# A minibinder against the DUF2199 domain-containing protein of Occultella aeris

An asparagine sits among the hydrophobic side chains of a helix near the target's C terminus, offering a hydrogen bond on a largely oily surface. The target is a DUF2199 domain-containing protein from Occultella aeris, possibly a single domain of it, and the binder is an 87-residue minibinder. Every structure and binding effect described here is predicted by computation, not measured.

Target sequence: MVFGPSGPDSWAAASPEDRARGEISRDVCVLPTDEGTFYFIRGELRVPVTDAVIGDFAWSVWASLSERNMQLAAKRWDDPNRVNLDPMFGWLNNRLAPFDPPTMNLAVNVHTRPPGVVPLIELDPSSDHPLALEQQEGITLHRVAELNRLLLAE

Starting binder: MDEELKEFLRKLFSELEELEDFYYDDDEDFEDEDEVLFVLIHEDEKGNEYRAEFTKKKIIVVDEDGEELAEIPYDDPAEDFEDLLNQ

In silico complex, binder last:
Amino acid sequence: MVFGPSGPDSWAAASPEDRARGEISRDVCVLPTDEGTFYFIRGELRVPVTDAVIGDFAWSVWASLSERNMQLAAKRWDDPNRVNLDPMFGWLNNRLAPFDPPTMNLAVNVHTRPPGVVPLIELDPSSDHPLALEQQEGITLHRVAELNRLLLAE
Amino acid sequence: MDEELKEFLRKLFSELEELEDFYYDDDEDFEDEDEVLFVLIHEDEKGNEYRAEFTKKKIIVVDEDGEELAEIPYDDPAEDFEDLLNQ
Repeated sequence: MVFGPSGPDSWAAASPEDRARGEISRDVCVLPTDEGTFYFIRGELRVPVTDAVIGDFAWSVWASLSERNMQLAAKRWDDPNRVNLDPMFGWLNNRLAPFDPPTMNLAVNVHTRPPGVVPLIELDPSSDHPLALEQQEGITLHRVAELNRLLLAE
Repeated sequence: MDEELKEFLRKLFSELEELEDFYYDDDEDFEDEDEVLFVLIHEDEKGNEYRAEFTKKKIIVVDEDGEELAEIPYDDPAEDFEDLLNQ
């Protein structure tokens, strides 16, 4: 069972006809449209928690990839050496409700991990978007509690 | 689960209680109450990974095999917090 959105926001917004011609699984999505075919991969966007003895806060998100990078990810799906691939450039394809401006289409780097483990999603280091700043600087326990309450409000 | 994770959860619930009056609306029925919204990821000294999965009603702590170790509701954690952590 995966956490977070079950697919990219573009998939959810697509017509039933486009979805019928597409495919979505737990980890990848292919969405044909009249404007072209779009490719998405699920990953974890991790954010350090700075004022507690614990690891990371994580969002589960989808990112779009170029066809070339999706083909590379697919070719190397079961390859343990895929961890040595350069990061794949992409664009975030989920709106995370606590954030303004919207998180859609933020530039990301997708870092592959061993087979069976979803990639890590890193926002572009030059971004000044609040989510990118949180990923770079970390968040406090108070902020984790705020995010929890904001998501309960929808 | 290890003591570091338990202490984190205690502190988090203290923070959540401070925010309750400003954000909480418990009259609303949520269609996807079991949806995991985000996780906290913790690795103990032996390398065991734990995930605290945050849903709309509760936190579910799982081990690296997906085995549920605890369920902790937001609005009424038991007076014996340690018993909840060892369900």

That asparagine, target N148, hydrogen-bonds to binder Y74. The binder's first helix lies against target I54, L141 and A145, while its first strand makes backbone hydrogen bonds with target G4, G55, D56 and A58. Each mutant is made from and compared with the current lead, initially this starting design.

## Mutant 1

F8H/L16I is predicted to bind far worse and is dropped. In the current lead's first helix, F8 rests against target A52, I54 and L141, and L16 against target A145 and N148. The mutant cannot be placed reliably on the target. Histidine is more polar than phenylalanine and isoleucine branches closer to the backbone than leucine, so either mutation could spoil the fit.

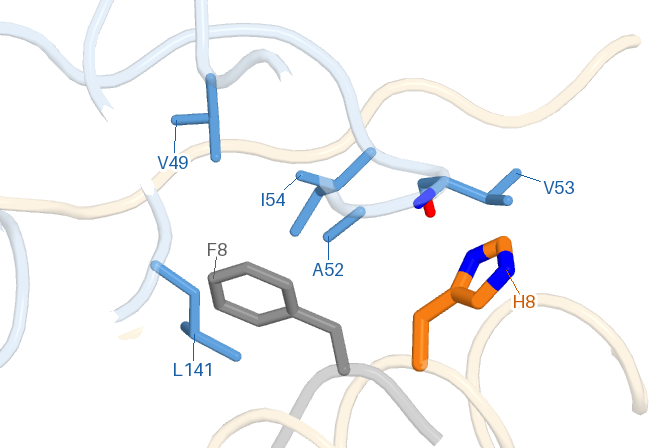
Binder F8H overlaid on the earlier pose, with the old side chain gray, the new one orange and target V49, A52, V53, I54 and L141 blue. Each close-up shows one of several predicted models, with close polar atoms joined by dashes; the text follows the consensus of the predictions, so the two can differ.

## Mutant 2

F8Y/F30L/R51P/Y74W is far inferior by the score and is discarded. No dependable complex emerges. The mutations add a hydroxyl to binder F8, remove binder R51's salt bridge to target E44 and take away the Y74 hydroxyl that bonds to target N148. Proline may also distort the binder's second strand. Binder F30 has no consistent contact to lose.

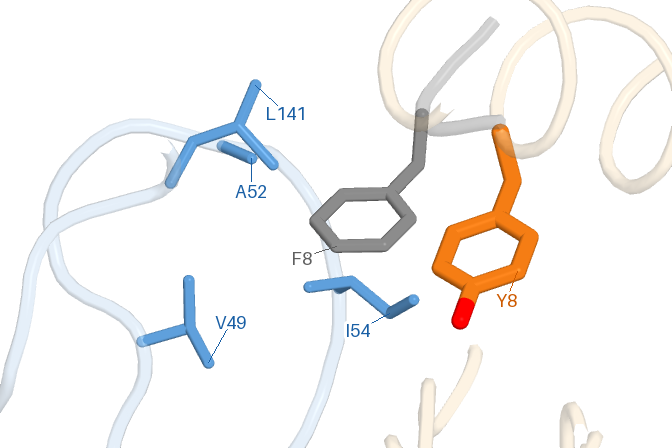
Binder F8Y overlaid on the earlier pose, beside target V49, A52, I54 and L141.

## Mutant 3

E28K/V39T/E53Y is predicted to bind better and becomes the current lead. Binder Y53 reaches target M1 and F3, where the glutamate had no lasting contact. Binder T39 gives up valine's packing against target F3 and A58 but keeps the backbone bond to A58, and E28K removes a negative charge near target E154.

The binder shifts, with V36 gaining a backbone bond to target V2 and F8 leaving target A52 and L141. Better engagement of the target's N terminus and reduced repulsion are both plausible causes.

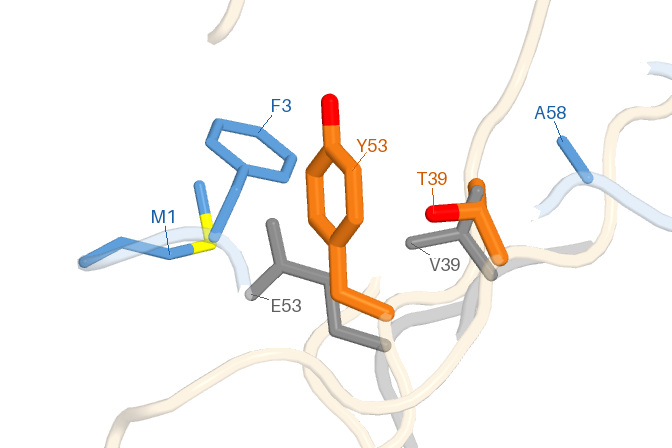
Binder V39T and E53Y with target M1, F3 and A58.

## Mutant 4

L16H/I60K/Y74F is predicted to bind far worse, so the current lead stands. The mutant's placement is uncertain. Binder F74 lacks the hydroxyl that bonds to target N148, which may matter. In the current lead, L16 has no stable target contact and I60 only grazes target M1, so polar replacements might instead disturb the binder's own packing.

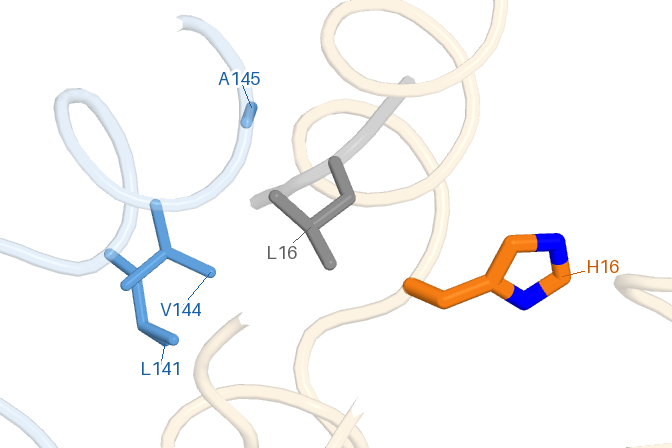
Binder L16H overlaid on the earlier pose, near target L141, V144 and A145.

## Mutant 5

E18S/L19V is superior by the score and is carried forward. Neither original residue holds a target contact in the current lead. Binder V19 now sits against target L141 and A145, and S18 brushes L141. Binder L12 and E15 also gain contacts with target I54, suggesting that the pair of mutations seats the first helix better.

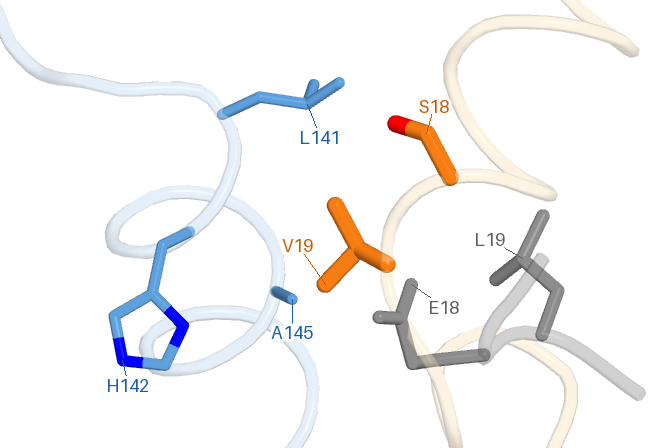
Binder L19V and E18S with target L141, H142 and A145, the old binder overlaid on the new pose.

## Mutant 6

D21W/F22N/L37W is predicted to bind worse and is set aside. Binder F22 lies against target V144, A145 and N148, whereas N22 holds no contact. Binder W21 loses aspartate's light touch on target R149. Binder W37 keeps target L151 and adds L152, which apparently does not compensate.

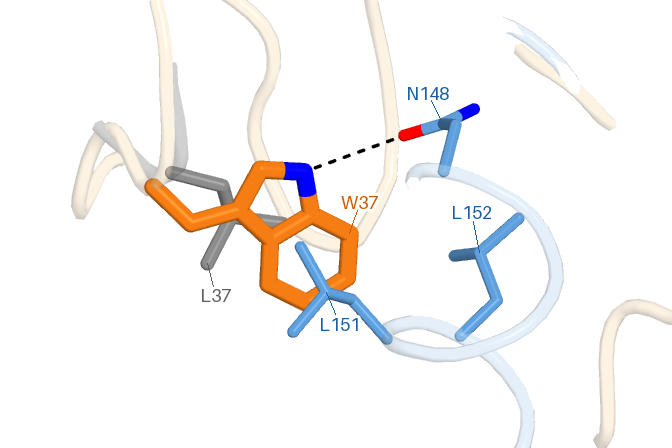
Binder L37W with target N148, L151 and L152.

## Mutant 7

F8S/V19E/F38N is far inferior by the score and is not kept. Binder F38 nestles among target F57, V144, N148 and L151. N38 retains F57 and hydrogen-bonds to N148 but loses the rest. Binder S8 only skims target I54 and its neighbors, and E19 trades target L141 and A145 for R149 and a hydrogen bond to H142. The new polar bonds seem a poor substitute for hydrophobic burial.

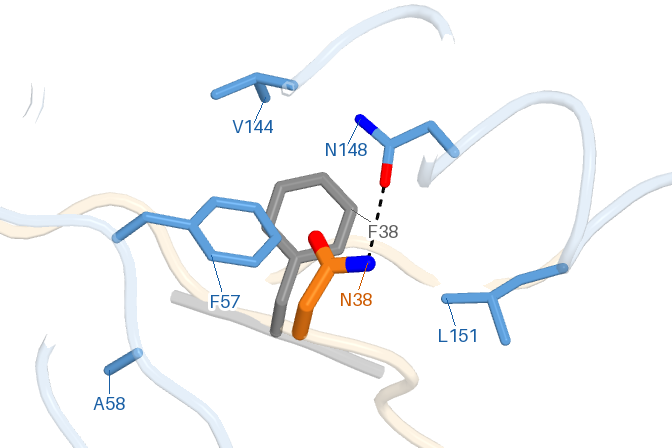
Binder F38N with target F57, A58, V144, N148 and L151.

## Mutant 8

With F8E/L40D, predicted binding is far worse, and the current lead remains. Binder F8 and L40 both contact target I54, and L40 also meets target F57. The mutant has no reliable pose, plausibly because burying carboxylates against these side chains is costly.

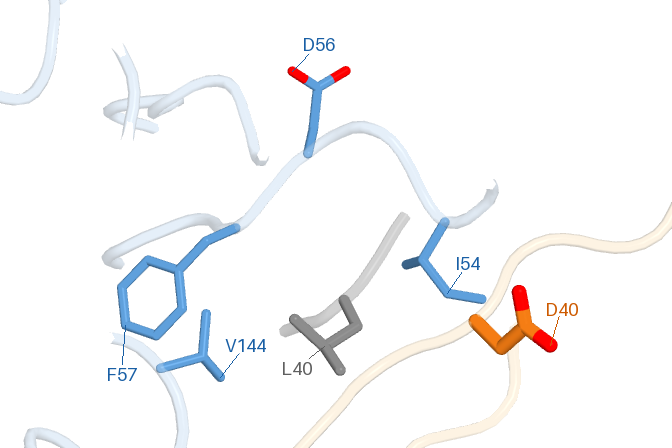
Binder L40D overlaid on the earlier pose, with target I54, D56, F57 and V144.

## Mutant 9

L12M/E15M/H42W/T55I is predicted to bind far worse and is rejected. Binder L12 and E15 both touch target I54, with E15 bonding to the backbone of target V53 and I54. In the mutant's shifted pose, neither methionine keeps a contact. Binder W42 still meets target I54 but loses histidine's bond to the V53 backbone, and binder I55 loses a faint contact with target L152. A looser hold on the target loop around I54 may explain the result.

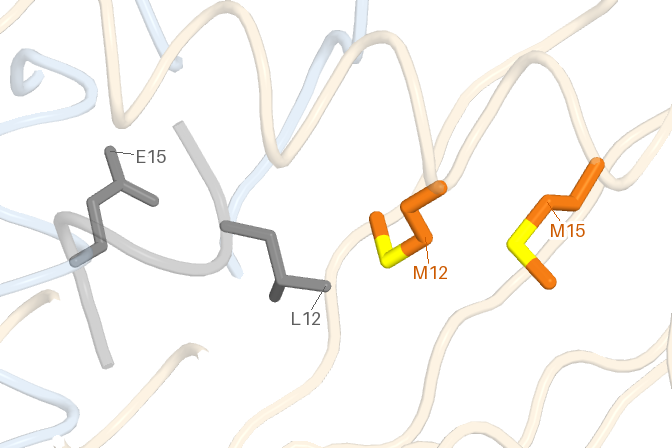
Binder E15M and L12M, the old binder overlaid on the new pose, with no target residue near enough to draw.

## Mutant 10

L12E/F30Y/F38V/V62W is far inferior by the score and goes no further. No trustworthy pose is found. Valine is probably too small to replace binder F38 between target F57, V144 and L151, and L12E puts a charge where leucine meets target I54. Binder F30 and V62 have only marginal contacts beforehand.

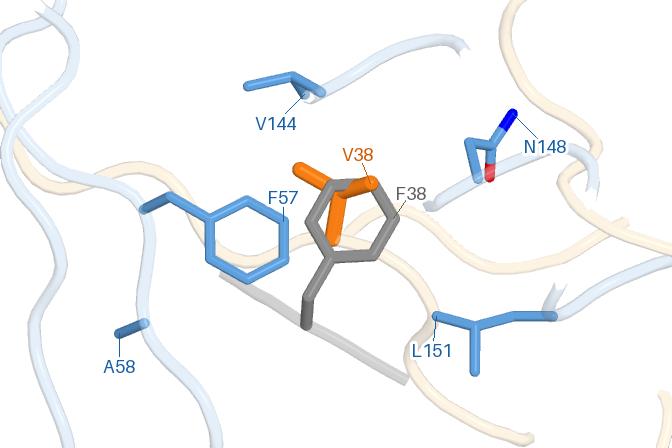
Binder F38V overlaid on the earlier pose, with target F57, A58, V144, N148 and L151.

## Mutant 11

E17K/E33P/A52I/P73K is predicted to bind better and takes over as the current lead. None of these binder positions contacts the target consistently, before or after. Elsewhere, binder F8 regains target A52 and E15 bonds to target H142, while L12 leaves target I54. The contacts do not explain the gain, which may come through the binder's own fold.

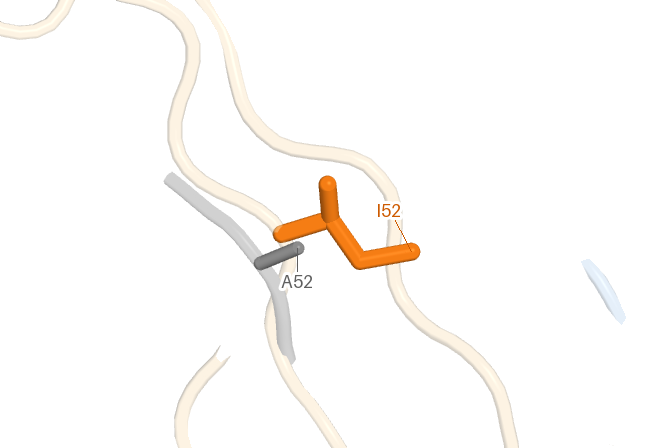
Binder A52I, with no target residue near enough to draw.

## Mutant 12

K11A/E20Q is about level by the score, so the current lead stays. Binder position 11 grazes target L141 as either lysine or alanine. Binder Q20 gains only glancing contacts with target A145, N148, R149 and L152. Both positions appear peripheral.

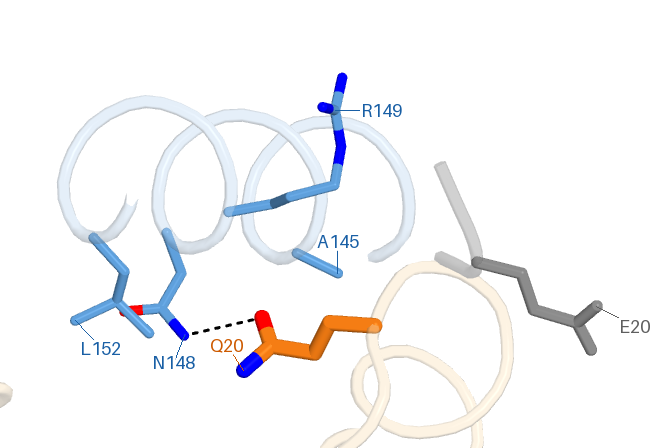
Binder E20Q with target A145, N148, R149 and L152, the old binder overlaid on the new pose.

## Mutant 13

E4M/K11P/K28P/L37A is predicted to bind far worse and is dropped. Its pose is unresolved. In the current lead, E4, K11 and K28 make little or no target contact, while L37 leans on target L151. Alanine would shrink that contact, and proline at binder position 11 could break the helix, although alanine there appears tolerated.

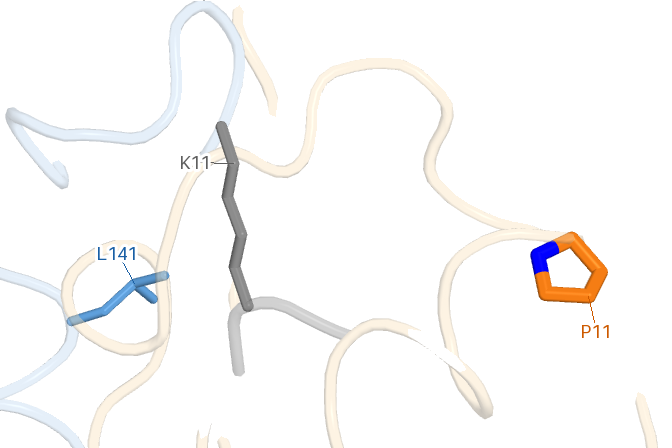
Binder K11P overlaid on the earlier pose, near target L141.

## Mutant 14

L16K/F22G/R51H/F54Y is far inferior by the score and is discarded. In the current lead, L16 meets target A145 and N148, F54 meets N148, and F22 just reaches target R149. Binder R51 pairs with target E44, despite lying near the target's positive R46 and R113. The mutant yields no credible complex, perhaps because it sacrifices that salt bridge and adds polarity to packed positions.

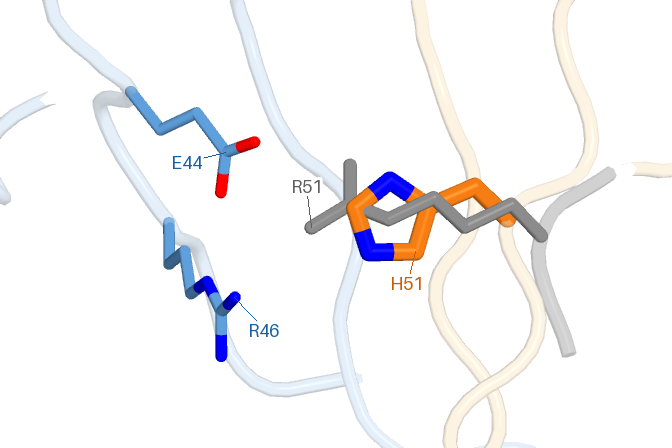
Binder R51H with target E44 and R46.

## Mutant 15

V36H/T39F/I41N/T55I is predicted to bind far worse and is not adopted. Binder H36 loses valine's packing with target M1 and F3 and its backbone bonds to V2 and G4. Binder F39 adds contacts with target E44 and A58, N41 swaps packing against target R46 for another hydrogen bond to D56, and I55 loses a slight touch on target L152. With binder L37 and F38 also shedding contacts, the first strand appears to loosen.

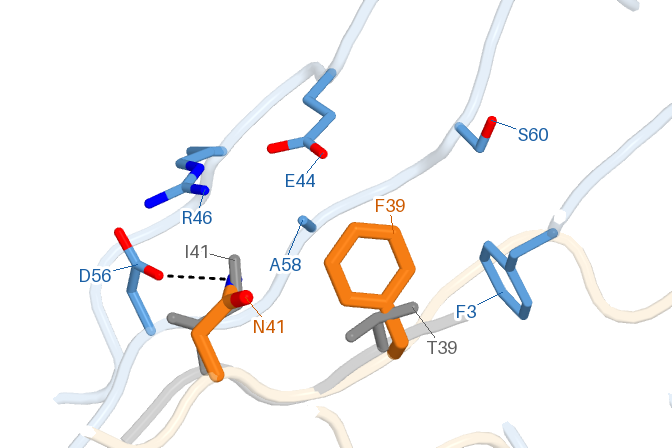
Binder I41N and T39F with target F3, E44, R46, D56, A58 and S60.

## What this target wants

The best design is mutant 11, which combines E28K/V39T/E53Y, E18S/L19V and E17K/E33P/A52I/P73K. It is predicted to bind far better than the start, and its interface is modelled with confidence.

Final binder: MDEELKEFLRKLFSELKSVEDFYYDDDKDFEDPDEVLFTLIHEDEKGNEYRIYFTKKKIIVVDEDGEELAEIKYDDPAEDFEDLLNQ

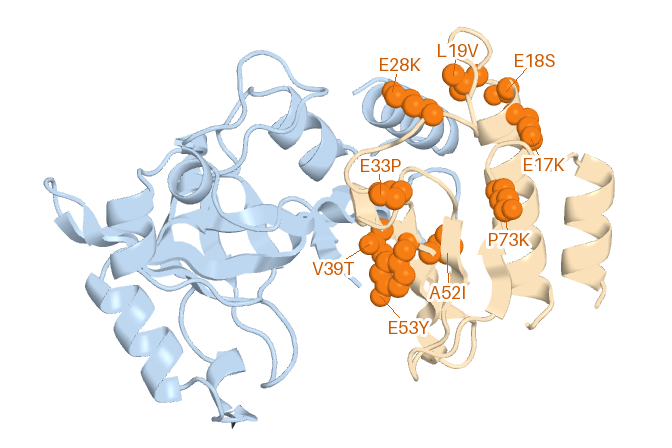
The final complex, with the target pale blue, the binder pale orange and side chains that differ from the start as orange spheres.

Every mutant carries several mutations, so preferences at single positions are inferences. The predictions favor a binder strand whose backbone pairs with target V2, G4, D56 and A58 through V36, T39 and I41. Along it, aromatic F38 and aliphatic L37 and L40 cover target F57, V144 and L151. Nearby, binder Y53 lays a ring against target M1 and F3.

They also favor hydrophobic binder residues F8, L12, L16 and V19 facing the target helix around L141 and A145. The polar partners to keep are binder E15 with target H142, binder R51 with target E44, and binder Y74 with target N148. The predictions argue against charged, polar or undersized side chains at the hydrophobic positions, prolines within the helix or strands, and hydrogen bonds gained at the expense of packing.